Engineer: The target is dTTP/UTP pyrophosphatase isoform X18 from Hydra vulgaris: MIHVVKHLLKDFEIHLASASPRRKTILNHVGLEFTVTPSTFDETSLDKKKFKHPKEFVMECAKQKALSVEKRLNGNQNKRIVIAADTIVVSNGEILEKPLTKENALLMLTRLNAKTHEVYSGVAMIITGNFVLFHEFFECTEVEFGYIPPPIIAIYAASEEPLDKAGAIRIGI

The starting minibinder is: REIVARVRLSPADNPNVRIKRSGSEFRARVDDDDDEDLTLITVVLFALMFAASIYDAYGPLNVTIEVRV

Modelled complex:
Amino acid sequence: MIHVVKHLLKDFEIHLASASPRRKTILNHVGLEFTVTPSTFDETSLDKKKFKHPKEFVMECAKQKALSVEKRLNGNQNKRIVIAADTIVVSNGEILEKPLTKENALLMLTRLNAKTHEVYSGVAMIITGNFVLFHEFFECTEVEFGYIPPPIIAIYAASEEPLDKAGAIRIGI
Amino acid sequence: REIVARVRLSPADNPNVRIKRSGSEFRARVDDDDDEDLTLITVVLFALMFAASIYDAYGPLNVTIEVRV
């Protein structure tokens, strides 16, 4: 799959504007060559209530991450591609925040248990050469959690793993 | 003509997660004045970043990406 574009990509420095180890691992596995250039954009600076739709929020977050990295690279003469992404969890029309506490993680996981929620993925790309091009998209993915016995939810919520995930959704079970 | 990347997602070894809608298509139309190479790059990288974002959120998933030019 990456073979389709590999010869085209060799002329570009590719920068991943993400600190996520899992994104780095997966993209390396498929053979994409890139530098990890984490964004310094403060995601809490965006007020979710000012956006009419979750897709607009997630796309703006991705865009700001990409712009933050592109701005830091603005002395570099090489052709480059800056790629950023953002992911939010939506349940019953509400964007779910990171839980911040183990108690909130328990509440969020209990709320999502055996139910369908939506994941909005926003992606932003800045291509710079003799020109500057900006591209963005979003996708909505419907995800259902199966029934997880409450003792198992409690064990997972007591760990550190869910605290930095929107809606506490990263369950390693 | 049109460049399409189709992404299919399914659970791997996580019985607690089901993806109810498993297909996404990334489409771009290429007109005579368009840069076909940049369009292909854009479509492919969007598909990869989408798959990576779902992996980031849910962990092990089976991912298939097919590209039609």

Analyst: All structures and binding changes here are computed predictions, not laboratory measurements.

Engineer: What does K20L/F50Y/A57V do? The binder's Lys20 hydrogen-bonds to target Thr116, Phe50 lies against target Ser121, Phe137 and Glu139, and Ala57 grazes target Ile169.

Analyst: The modelled interface improves, making this the baseline. Tyr50 hydrogen-bonds to target Thr141, Val57 meets target Thr87 and Ile169, and Leu20 retains a backbone bond to target Glu142. The added hydroxyl and packing may both contribute.

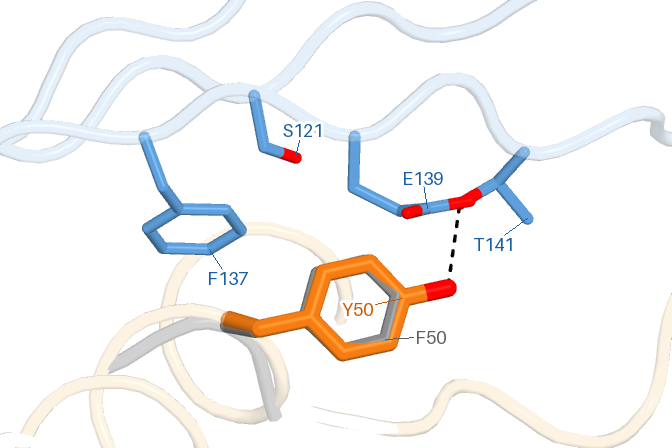
F50Y beside target Ser121, Phe137, Glu139 and Thr141, with the old side chain gray, the new orange and the target blue. Each close-up shows one of several predicted models, with close polar atoms joined by dashes; only those that persist from model to model count as bonds in the text.

Engineer: And R18H/I41M/L45W/L48W? Binder Arg18 pairs backbones with target Glu144, while Ile41, Leu45 and Leu48 touch hydrophobic target residues including Leu9, Met125 and Val30, respectively.

Analyst: It comes out behind in the prediction. Both tryptophans reach target Leu32, but binder Ser53 loses its hydrogen bond to target Ser121. Their bulk may displace the helix.

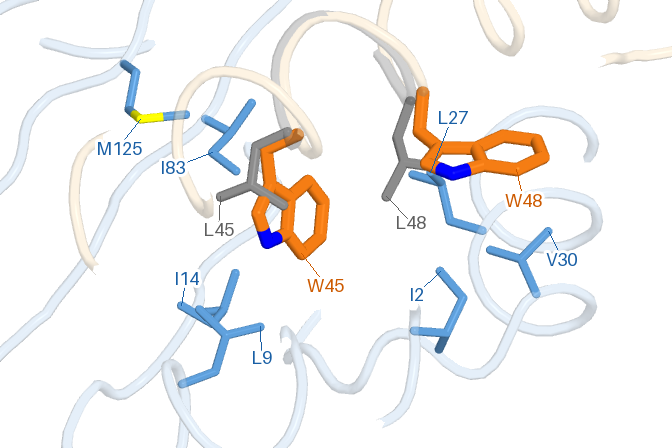
L45W/L48W among target Leu9, Leu27, Val30, Ile83 and Met125.

Engineer: What about D37V/L38W/G59E? Binder Asp37 touches target Leu8, Leu38 rests on target Phe131, and Gly59 brushes target Arg22.

Analyst: This variant is predicted to bind far more weakly. Trp38 adds target Phe12 and Ile127, and Glu59 meets target Arg22, whose backbone bond with binder Val57 disappears. These contacts don't explain so large a drop.

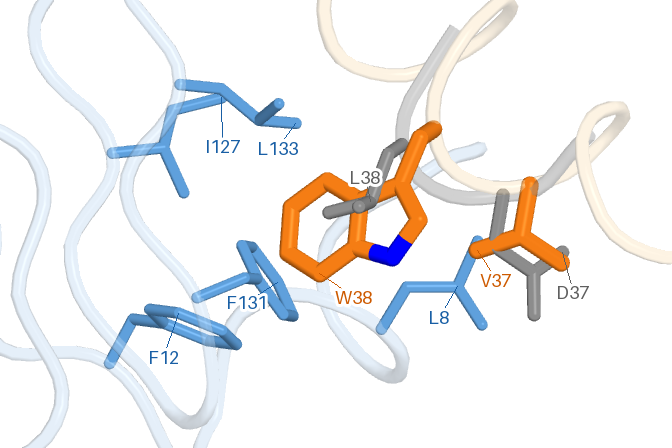
D37V/L38W near target Leu8, Phe12, Ile127 and Phe131.

Engineer: In L45Y/D56Y/P60N, binder Leu45 starts against target Ile81, Ile83 and Met125. Asp56 bonds to target Ser20 and salt-bridges target Arg23, while Pro60 has no stable partner.

Analyst: The modelled interface deteriorates sharply. Tyr56 forfeits the salt bridge and the serine bond, and Tyr45 puts a hydroxyl among hydrophobic side chains. Either could be costly.

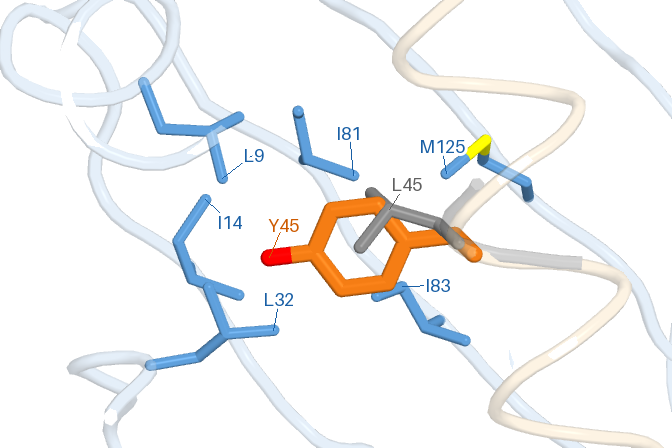
L45Y surrounded by target Leu9, Leu32, Ile81, Ile83 and Met125.

Engineer: How does S10E/L20V/Y50H fare? Binder Ser10 has no lasting contact, Leu20 pairs with target Glu142, and Tyr50 bonds to target Thr141.

Analyst: The prediction is essentially unchanged, so the baseline stays. Val20 preserves the pairing, while His50 keeps target Phe137 and Glu139 but loses Thr141. That bond seems dispensable, unless new backbone bonds elsewhere compensate.

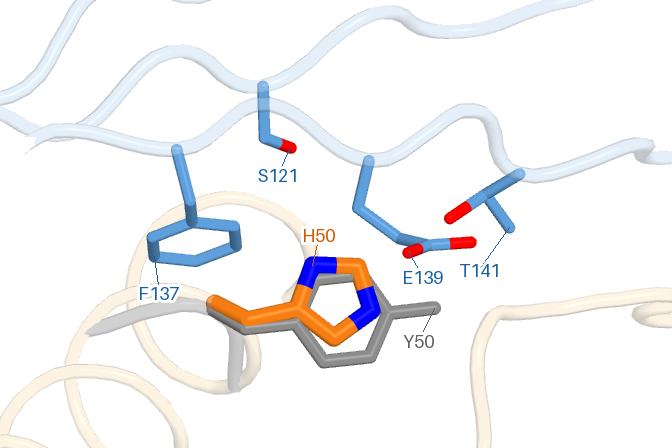
Y50H with target Ser121, Phe137, Glu139 and Thr141.

Engineer: Take T42I/F46S/G59P. Binder Thr42 touches target His135, Phe46 spans target Val123, Met125 and His135 through Phe137, and Gly59 skims target Arg22.

Analyst: It is expected to enhance affinity and becomes the baseline. Ile42 adds target Ile127 and Leu133, and Pro59 rests against target Arg22 and Arg170. Ser46 keeps only target Phe137, so better hydrophobic packing nearby and a stiffer loop may outweigh the lost ring.

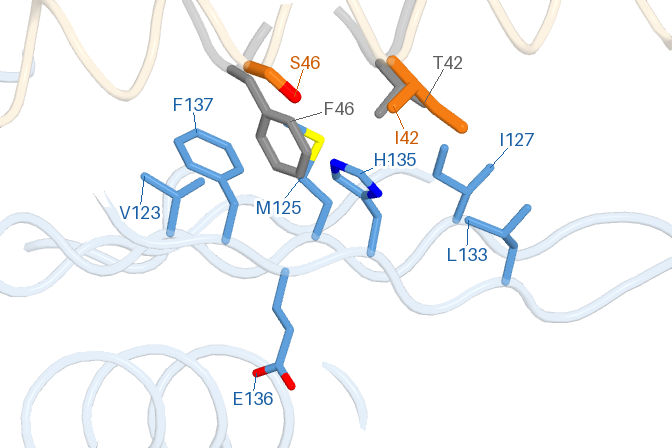
T42I/F46S facing target Met125, Ile127, Leu133, His135 and Phe137.

Engineer: What happens with R18F/L45I/V67A? Binder Arg18 now salt-bridges target Glu144, Leu45 contacts target Ile81 and Met125, and Val67 touches target Val4.

Analyst: These mutations are expected to hurt. Phe18 keeps the backbone bond without the charge pair, Ile45 loses target Ile81, and Ala67 hardly reaches target Val4. Small losses probably accumulate.

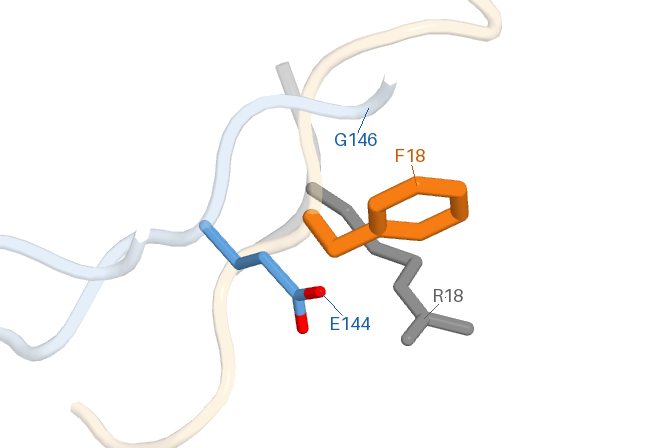
R18F near target Glu144 and Gly146.

Engineer: Consider N16F/S46P/L48M/V57P. Binder Asn16 pairs backbones with target Gly146. Ser46 touches target Phe137, Leu48 target Met1 and Val30, and Val57 target Thr87 and Ile169.

Analyst: The prediction puts it far behind. Phe16 preserves the pairing and Met48 finds more neighbors, but Pro57 loses both of valine's partners. Proline lacks a backbone hydrogen-bond donor, so two in the helix plausibly strain it.

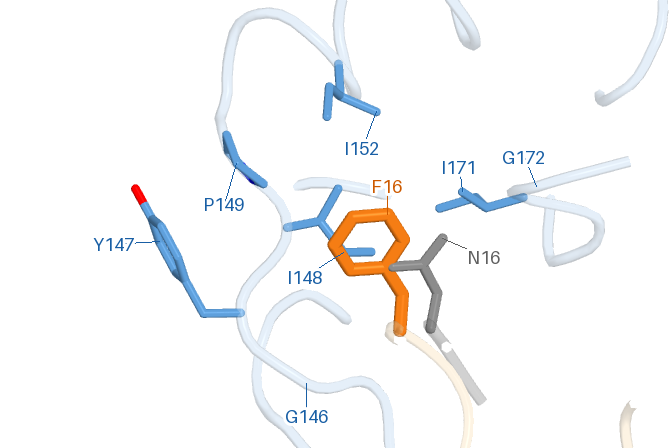
N16F beside target Gly146, Tyr147, Ile148 and Ile171.

Engineer: And L38P/I54R/Y58L? Binder Leu38 contacts target Ile127 and Phe131, and Ile54 target Val119 and Thr141. Tyr58 bonds to target His117 and nestles against target Val119, Val143 and Ile169.

Analyst: A large reduction in affinity is expected. Arg54 gains hydrogen bonds, but Leu58 has no steady contact and Pro38 exchanges its partners for target Leu133. Losing the tyrosine anchor and burying a charge are plausible causes.

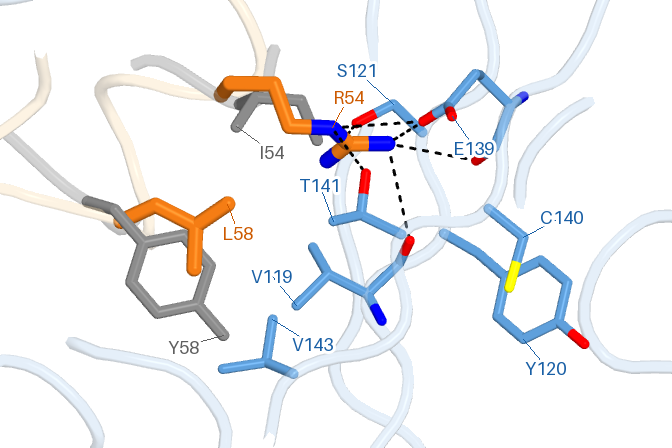
I54R/Y58L near target Val119, Ser121, Thr141 and Val143.

Engineer: What of R18Y/F26L/V44M? Binder Arg18 holds target Glu144, Phe26 covers target Phe137 and Glu139, and Val44 meets target Val5.

Analyst: Weaker binding is predicted. Leu26 keeps its partners and Met44 adds target Met1, but Tyr18 loses both the salt bridge and the backbone bond, probably loosening the strand pairing.

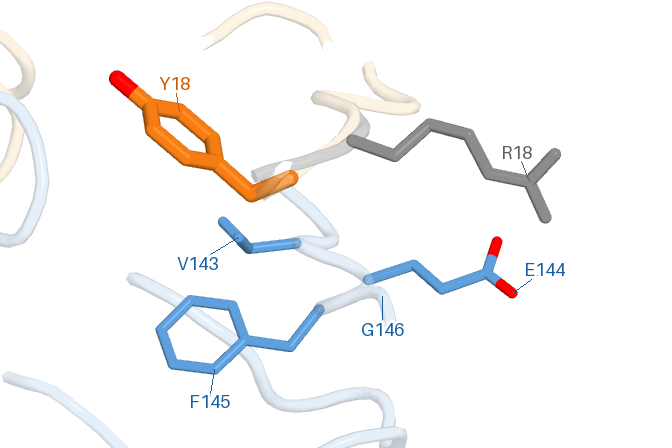
R18Y along target Val143, Glu144, Phe145 and Gly146.

Engineer: In A12I/V17L/S24T/E25D, binder Val17 starts against target Phe145 and Ser24 bonds to target Glu139. Ala12 and Glu25 lack stable contacts.

Analyst: This one comes out ahead in the prediction and is the new baseline. Leu17 reaches target Val143 as well as Phe145, while Thr24 touches target Glu139 without the bond. Leucine's longer reach may help, though its effect isn't isolated.

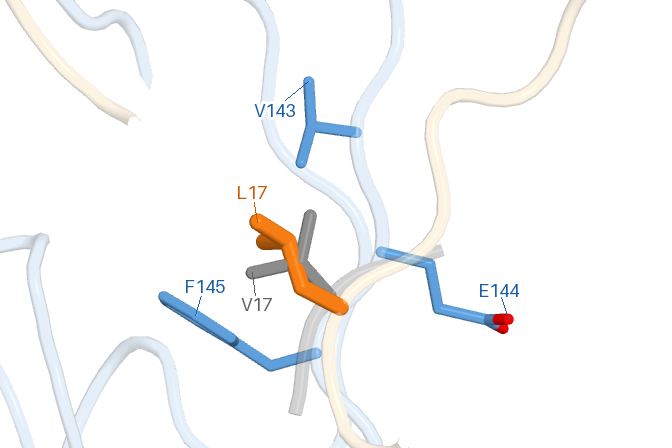
V17L against target Val143, Glu144 and Phe145.

Engineer: How about N14F/R21Q/I41V/Y55Q? Binder Asn14 bonds to target Ile171's backbone, and Arg21 salt-bridges target Glu139. Ile41 touches target Leu8 and Leu9, and Tyr55 target Arg22 and Ile26.

Analyst: The modelled interface deteriorates. Val41 keeps its partners and both glutamines bond to target backbone, but Gln21 loses the salt bridge and Phe14 the Ile171 bond. The new contacts apparently don't compensate.

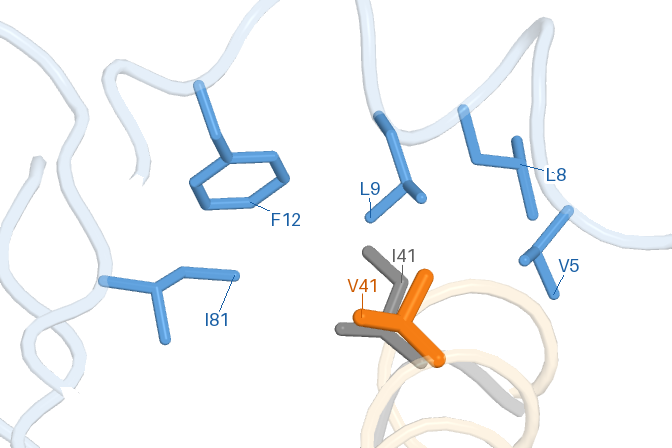
I41V among target Val5, Leu8, Leu9 and Phe12.

Engineer: What does N16F/F26I/S53Y do? Binder Asn16 pairs with target Gly146, Phe26 touches target Phe137, and Ser53 hydrogen-bonds to target Thr87 and Ser121.

Analyst: It is expected to hurt badly, and the binder cannot be placed reliably. Without trustworthy contacts, I can only suggest that tyrosine overfills the serine's space.

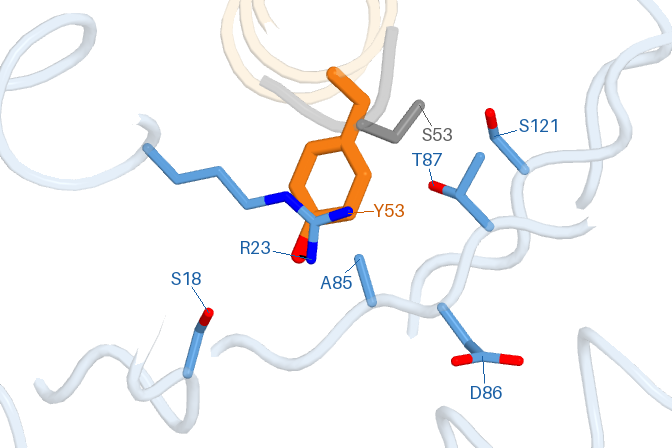
S53Y near target Arg23, Ala85, Thr87 and Ser121.

Engineer: Then R18E/D37A/A52V/Y55W? Binder Arg18 salt-bridges target Glu144, and Asp37 touches target Leu8. Ala52 meets target Arg23 and Leu27, and Tyr55 target Arg22 and Ile26.

Analyst: That is expected to reduce affinity. Ala37 and Val52 keep their partners, but Trp55 loses target Arg22. Glu18 sets a negative charge beside target Glu144, likely turning attraction into repulsion.

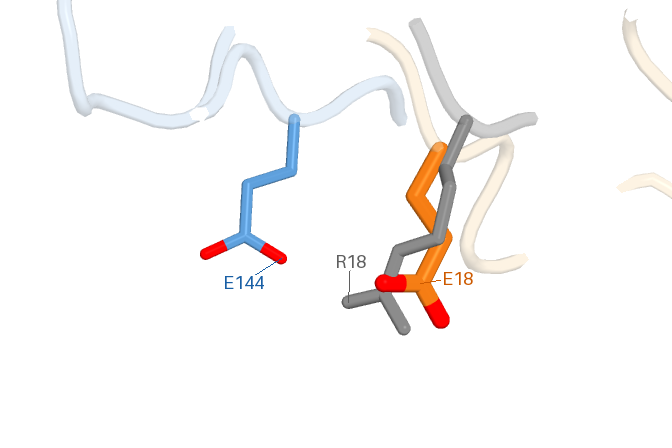
R18E next to target Glu144.

Engineer: And R18A/L20M/A52F? Binder Arg18 and Leu20 pair backbones with target Glu144 and Glu142, while Ala52 sits against target Arg23 and Leu27.

Analyst: It falls far behind in the prediction. Ala18 and Met20 lose those bonds, and binder Ile19 pairs with target Glu144 instead, suggesting the strand slips. Phe52 reaches target Ile26 and Val30, perhaps wedging the helix outward.

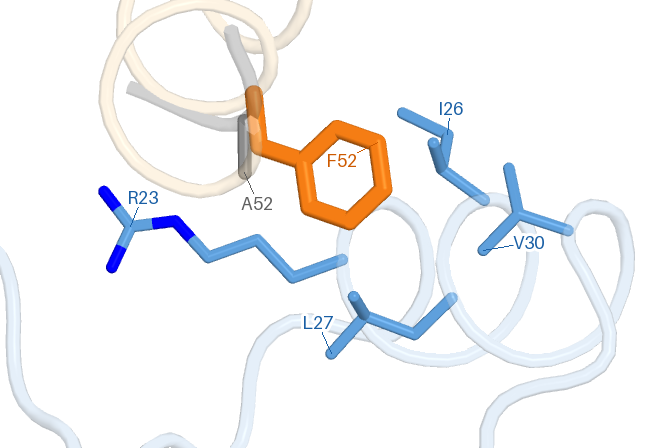
A52F by target Arg23, Ile26, Leu27 and Val30.

Engineer: Which design is best overall?

Analyst: The one combining K20L/F50Y/A57V, T42I/F46S/G59P and A12I/V17L/S24T/E25D. It has a confident modelled interface and is predicted to bind far more tightly than the start: REIVARVRLSPIDNPNLRILRSGTDFRARVDDDDDEDLTLIIVVLSALMYAASIYDVYPPLNVTIEVRV

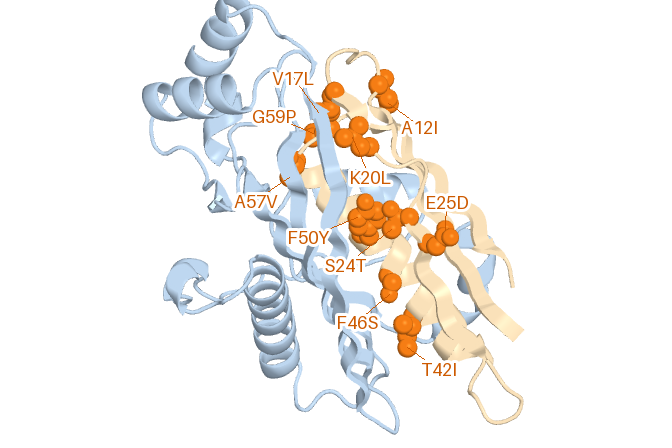
The final complex, target pale blue and binder pale orange, with changed side chains as orange spheres.

Engineer: What does this target want from a binder?

Analyst: The predictions favor a paired strand and a snug helix, though grouped mutations leave individual contributions uncertain. Binder positions 16, 18 and 20 should pair with the backbone of target Gly146, Glu144 and Glu142, with leucine at 17 and arginines at 18 and 21 facing target glutamates.

Along the binder's helix, they favor aliphatic side chains at 41, 42, 45, 48, 54 and 57, small ones at 52 and 53, and Asp56 for target Arg22 and Arg23. Position 46 tolerates serine, and 50 tyrosine or histidine. Just beyond, binder Tyr58 supplies a ring and hydroxyl, followed by Pro59.

They disfavor prolines within the helix, large rings at 45, 48, 52 or 53, and giving up salt bridges or strand pairing for extra hydrophobic contact.